The binder covers a surface of loops and short stretches of helix on an arsenate reductase-like protein from Gammaproteobacteria. The patch is rich in arginine and lysine, with serine, threonine and backbone groups offering hydrogen bonds between them.

Target sequence: MMTLFGIPQCDTVKKARAWLVDHGVDYLFHDYKKAGVPEDLLDRWLAEFGWETVINRRGTSWRRLPQAERDAMTTTLARAAALNNPSLIKRPILVSDDVTLVGFDPEQWQHALIQEAINQ

The starting design, a helical minibinder of 81 residues: SSRELLERLLADLAEDLARYIREARESGDPAVYDRYGEDLIDRMDGAYDRLSDPDLEEMDAAMERAIARLERLKAEAEAAQ

Here is the predicted structure of the unmutated complex.
């Protein structure tokens, strides 16, 4: 079972949801703003990818942080910031039992689906 | 291209901002300006990965101006109460 994490109003999340439907992928959607950010998953993502990948550093939420806070950012600080403002977390994130994909990339996602099918 | 994406995002921002300002004025509640600012960020921020760095700077400046305008309008609405 796959779970897609994000914010439903986000244009990129909408594109990813359409892609999953078009490719016949069953998934659950987790809305960061309604259901909160699962702390254990956030910890896994930060450990696996680093805060520099998990935090959307190209977005407005990041740039609105004070410069000193951005310059001093660490995994611990990023965790606290993301729990307080889920808009800082890169979206979407697609999670299965075997793989986590940060950000929507159709070629990467197609490759991941093929690998999942082979490994079943 | 990056430039075509930027132009589309700027057009979307302008259209959304105009609509939010109209709705906020009709509501009579200054607090909605904060929610609309959050909504702009939530809707737009996922789209920036394919912008070139110069185009991202231009988009960021546009978002900064949009948010600043909403903040000014909130302050004006509060002063009028």

All structures here are modeled, and each outcome is a prediction drawn from them rather than a measurement. Every variant is made from the running best, initially the starting design, and compared with it. Swaps are always in the binder.

## Positions 37, 44 and 61

The first variant combines glycine 37 to proline, methionine 44 to tyrosine and alanine 61 to aspartate, with a negative predicted effect. None of these positions steadily touches the target before or after, although binder Glu71 loses its salt bridge to target Arg64. Proline may disturb the second helix, but the swaps' effects cannot be separated here.

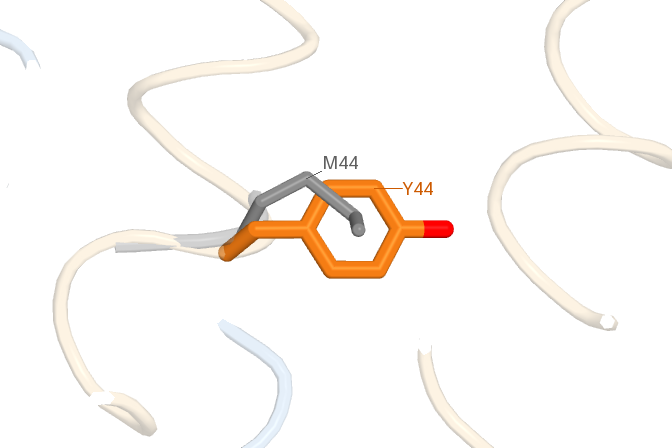
Methionine 44 to tyrosine, old side chain gray and new orange; target residues, blue in other close-ups, are too distant to appear. These views use one predicted model apiece and draw its polar contacts as dashes; only those that persist from model to model count as bonds in the text.

## Position 38

For glutamate 38 to glutamine, the predicted effect is positive. Glutamate has no lasting contact, whereas the neutral amide hydrogen-bonds to target Ser87, which probably explains the gain. This variant becomes the running best.

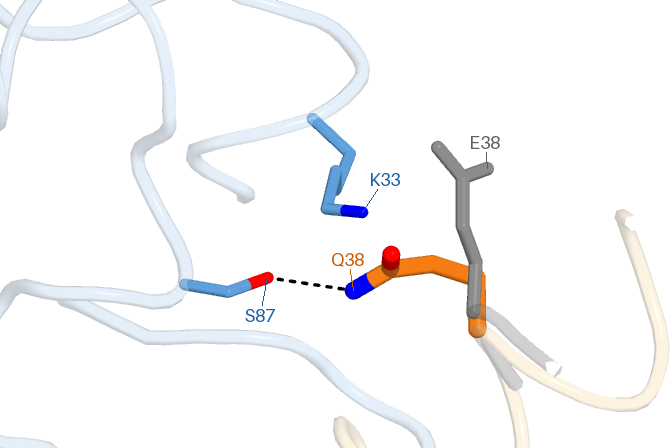
Glutamate 38 to glutamine, with target Lys33 and Ser87.

## Position 51

Swapping leucine 51 to tryptophan has a strongly negative predicted effect. This loop residue loses its backbone hydrogen bond to target Arg58, as does binder Tyr48, and binder Asp49 parts from target Lys90. The bulky ring may shift how the binder sits.

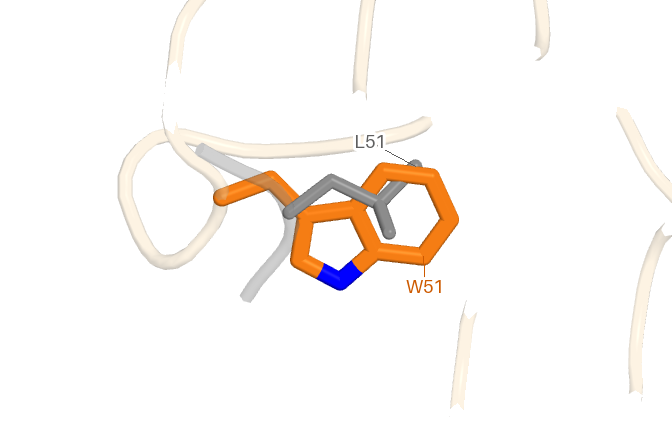
Leucine 51 to tryptophan, with the old binder overlaid on the new pose.

## Position 42

Aspartate 42 to leucine, in the second helix, is predicted to be negative. Leucine still rests against target Ile7 but cannot keep the salt bridge to target Lys33 or the hydrogen bond to target Ser87. Binder Gln38 also loses that serine, suggesting that this corner depends on polar pairing.

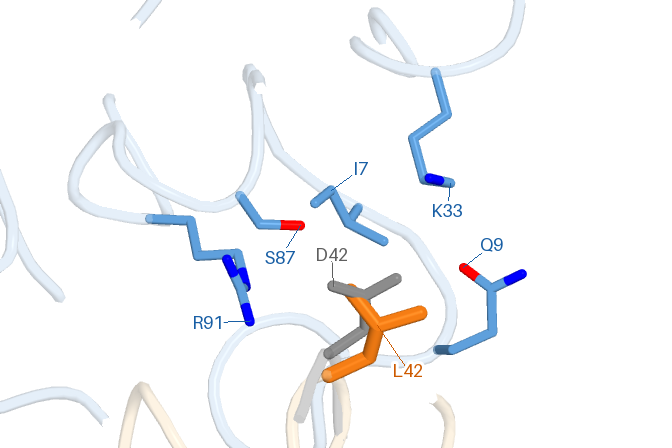
Aspartate 42 to leucine, near target Ile7, Lys33 and Ser87.

## Position 48

With tyrosine 48 to asparagine, the predicted effect is about neutral. Asparagine gives up packing against target Gly59 but adds a hydrogen bond to the backbone of target Arg58, which also gains a salt bridge from binder Asp49. These changes seem to balance, and tyrosine stays.

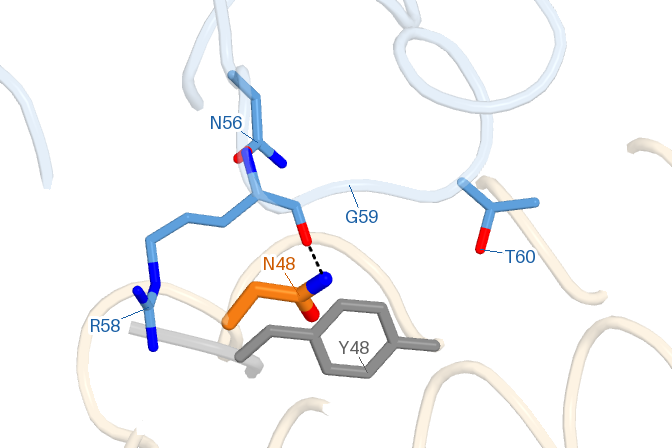
Tyrosine 48 to asparagine, beside target Arg58 and Gly59.

## Position 45

The predicted effect of aspartate 45 to leucine is strongly negative. Aspartate reaches from the second helix to hydrogen-bond with the backbone and side chains of target Thr60 and Ser61. A hydrocarbon side chain cannot accept these bonds, which may be why the variant cannot be placed reliably on the target.

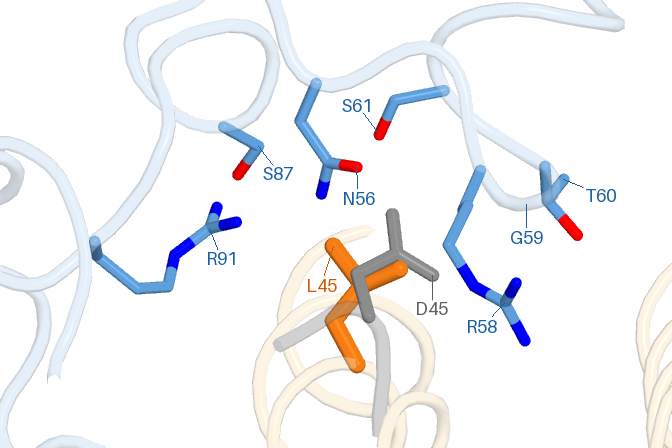
Aspartate 45 to leucine, with target Gly59, Thr60 and Ser61.

## Positions 38, 49 and 63

Together, glutamine 38 to serine, aspartate 49 to tryptophan and methionine 63 to asparagine give a strongly negative prediction. The hydrogen bond from position 38 to target Ser87 disappears, and Trp49 merely grazes target Thr12 where aspartate pairs with target Lys90. Binder Asn63 hydrogen-bonds to target Thr60 instead of packing there. No single swap can be blamed.

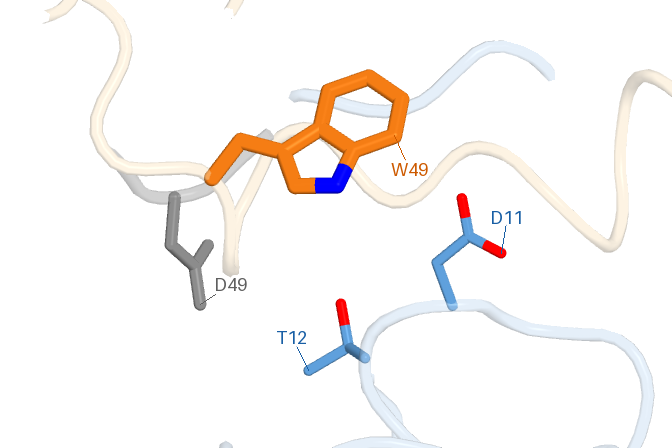
Aspartate 49 to tryptophan near target Asp11 and Thr12, with the old binder overlaid on the new pose.

## Positions 45, 48 and 63

This variant carries aspartate 45 to serine, tyrosine 48 to glutamate and methionine 63 to tyrosine, and its predicted effect is sharply negative. All three original residues touch the target segment from Arg58 to Ser61. Replacing them together plausibly undoes that hold, and no dependable binding arrangement emerges.

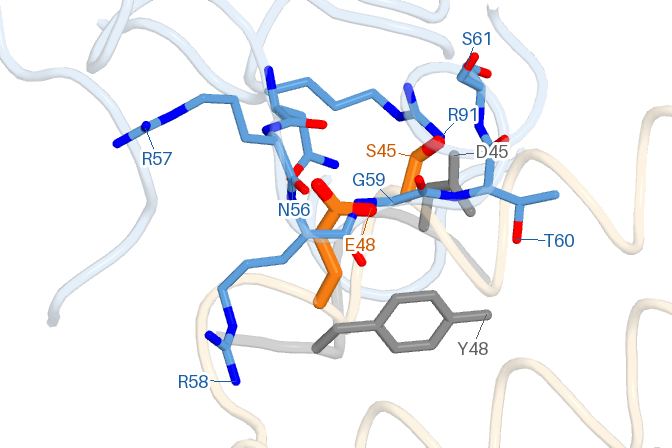
Tyrosine 48 to glutamate and aspartate 45 to serine, overlaid on the earlier pose beside target Asn56 through Ser61.

## Position 45

Aspartate 45 to glutamate has a positive predicted effect. Longer by one methylene, the side chain keeps the bonds to the backbone of target Thr60 and Ser61 and now forms a salt bridge with target Arg91. Binder Ile41 loses its backbone bond to that arginine, but binder Ala47, Tyr48 and Asp49 gain polar contacts with target Thr12, Thr60 and Arg58, respectively. The extra reach probably helps, and Glu45 is carried forward.

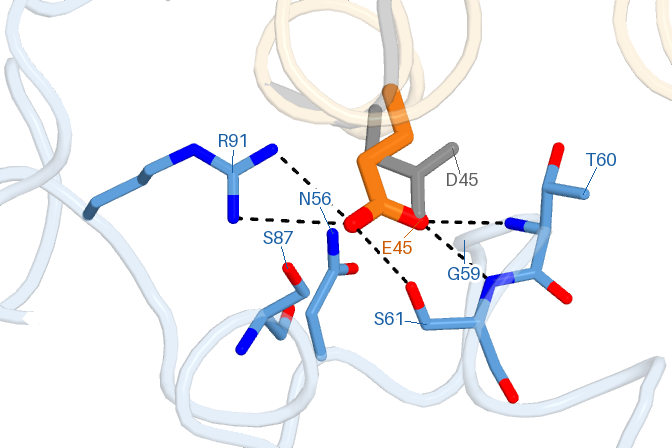
Aspartate 45 to glutamate, with target Thr60, Ser61 and Arg91.

## Position 44

Made alone, methionine 44 to tyrosine leaves the prediction essentially unchanged. Neither side chain steadily engages the target, and shifts in contacts elsewhere bring no net benefit, so methionine stays. This hints that the first variant suffers from its other swaps, though the background now differs.

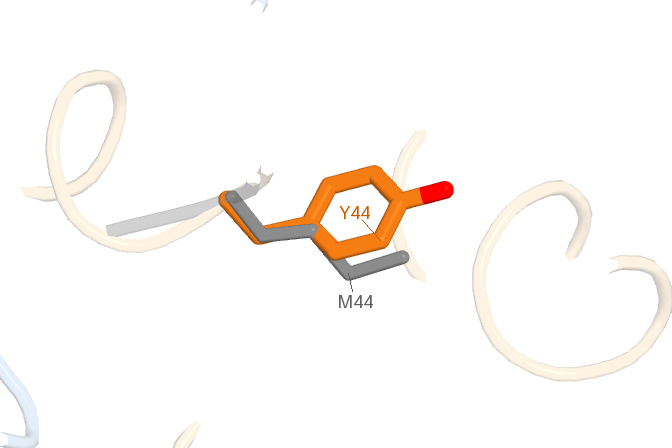
Methionine 44 to tyrosine, with no target residue near enough to show.

## Positions 45, 48 and 60

Combining glutamate 45 to aspartate, tyrosine 48 to glutamate and aspartate 60 to arginine is predicted to be strongly negative. Position 45 loses its salt bridge to target Arg91. Position 60 trades its bridge to target Arg63 for a positive charge near both that residue and target Arg58. Repulsion likely contributes, though its share is unknown.

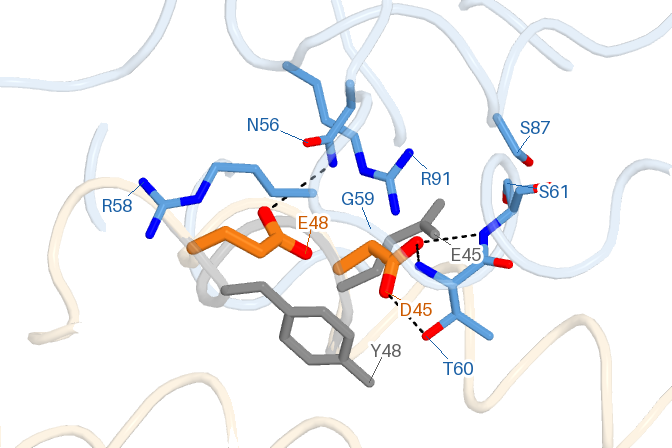
Glutamate 45 to aspartate and tyrosine 48 to glutamate, near target Asn56, Arg58 and Arg91.

## Position 67

For isoleucine 67 to serine, in the third helix, the predicted effect is large and negative. Isoleucine only brushes target Arg64 and serine hydrogen-bonds to it, so local contacts do not explain the result. The cause may be indirect: binder Tyr48 and Met63 lose contacts with target Thr60, and binder Gln38 with target Ser87.

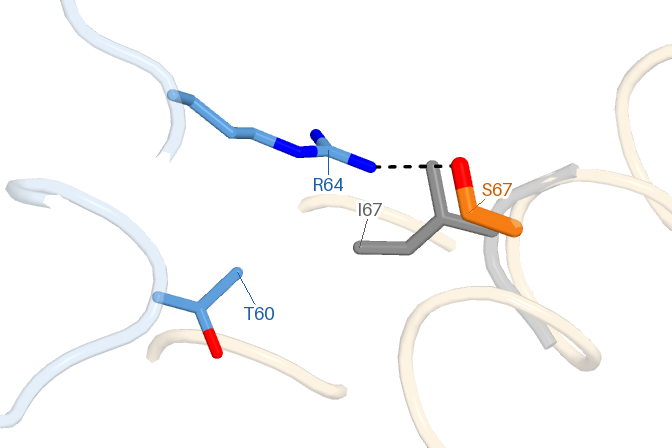
Isoleucine 67 to serine, with target Thr60 and Arg64.

## Positions 24, 39 and 43

Alanine 24 to glycine, aspartate 39 to asparagine and arginine 43 to lysine jointly have a positive predicted effect. Binder Lys43 preserves the backbone hydrogen bond to target Asp11 and lies against that acidic residue instead of target Gln9. The other new residues make no stable target contact. Credit cannot be divided, and all three enter the running best.

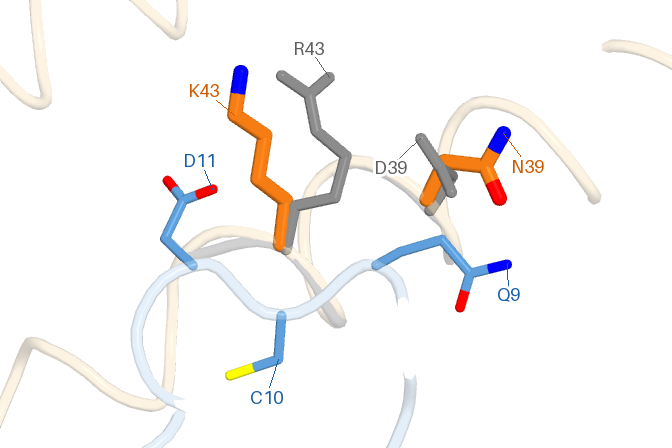
Arginine 43 to lysine and aspartate 39 to asparagine, beside target Gln9, Cys10 and Asp11.

## Position 48

Tyrosine 48 to isoleucine yields a strongly negative prediction. Tyrosine lies along target Arg58 and Gly59 and hydrogen-bonds to target Thr60, whereas the variant has no reliable placement. Since asparagine is tolerated, the problem may be isoleucine's branched shape or lack of a polar group, more than the missing ring.

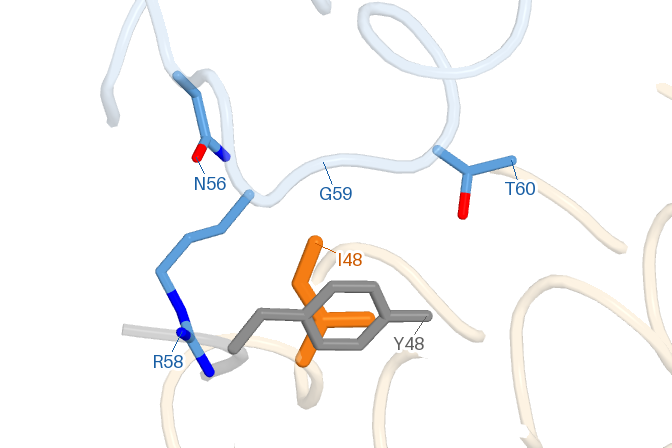
Tyrosine 48 to isoleucine, with target Arg58, Gly59 and Thr60.

## Position 45

With glutamate 45 to asparagine, the predicted effect is strongly negative. The shorter, uncharged amide cannot form the salt bridge to target Arg91, and the modeled complex becomes uncertain. Similarly sized aspartate is accommodated, which points to charge as the missing property.

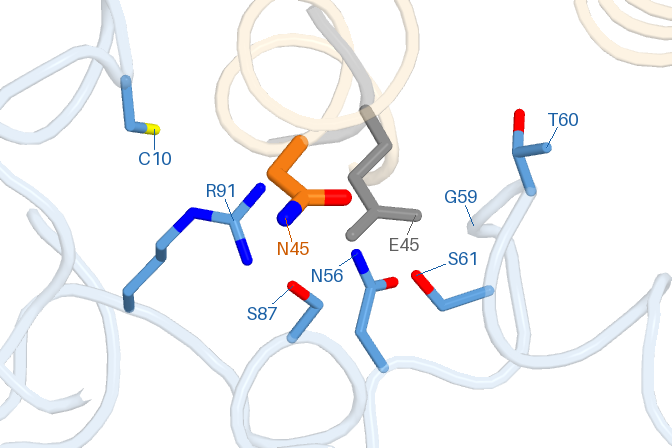
Glutamate 45 to asparagine, overlaid on the earlier pose near target Thr60, Ser61 and Arg91.

## Position 67

The swap of isoleucine 67 to arginine has a negative predicted effect. Arginine still touches target Arg64 but brings a like charge to it, and binder Glu71 loses its salt bridge there. As with serine, binder Tyr48 and Met63 lose target Thr60, suggesting that isoleucine helps position its neighbors.

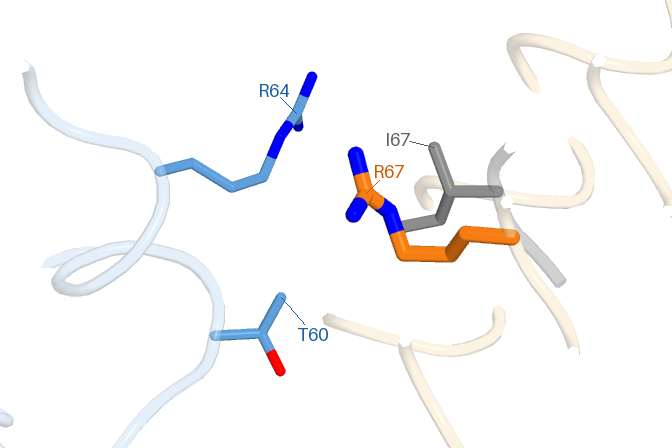
Isoleucine 67 to arginine, beside target Thr60 and Arg64.

## Positions 46, 52 and 56

For glycine 46 to tyrosine, serine 52 to glycine and leucine 56 to arginine, the combined predicted effect is strongly negative. No trustworthy complex results. Tyrosine may crowd target Cys10, Thr12 and Arg91, which glycine just skims, while arginine replaces a leucine resting on positively charged target Arg58. Glycine could also loosen the binder's loop; none of these causes is isolated.

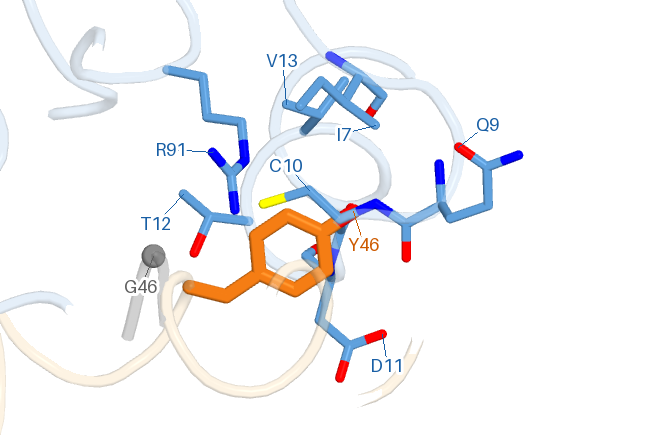
Glycine 46 to tyrosine, overlaid on the earlier pose near target Cys10, Thr12 and Arg91.

## Position 45

Glutamate 45 to leucine is predicted to be strongly negative. The carboxylate linking target Thr60, Ser61 and Arg91 is gone, and the binder's placement is unresolved, again consistent with a need for an acid here.

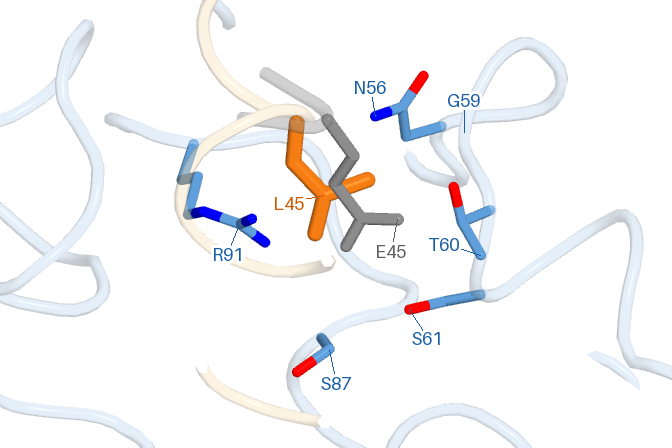
Glutamate 45 to leucine, overlaid on the earlier pose beside target Thr60, Ser61 and Arg91.

## What the predictions favor

The overall best design carries Gly24, Gln38, Asn39, Lys43 and Glu45, and its predicted binding is far better than that of the start.

Its sequence: SSRELLERLLADLAEDLARYIREGRESGDPAVYDRYGQNLIDKMEGAYDRLSDPDLEEMDAAMERAIARLERLKAEAEAAQ

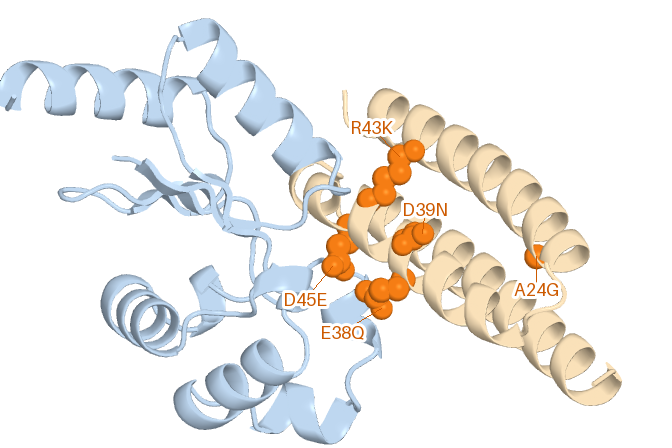
The whole final complex, target pale blue and binder pale orange, with side chains that differ from the start as orange spheres.

Above all, the predictions favor an acid at binder position 45, preferably glutamate, to engage target Thr60, Ser61 and Arg91. On the same helix, they favor Asp42 facing target Lys33, Gln38 facing target Ser87, and tyrosine or asparagine at 48 against target Arg58. Binder Leu51 and Ile67 are best kept aliphatic. Evidence for binder Lys43, a small residue at 46 and acids at 49 and 60 is weaker, coming only from combined swaps. The changes to avoid are neutralizing the acids at 42 and 45, placing isoleucine at 48, adding bulk at 51 and probably 46, and bringing positive charge up to the target's arginines.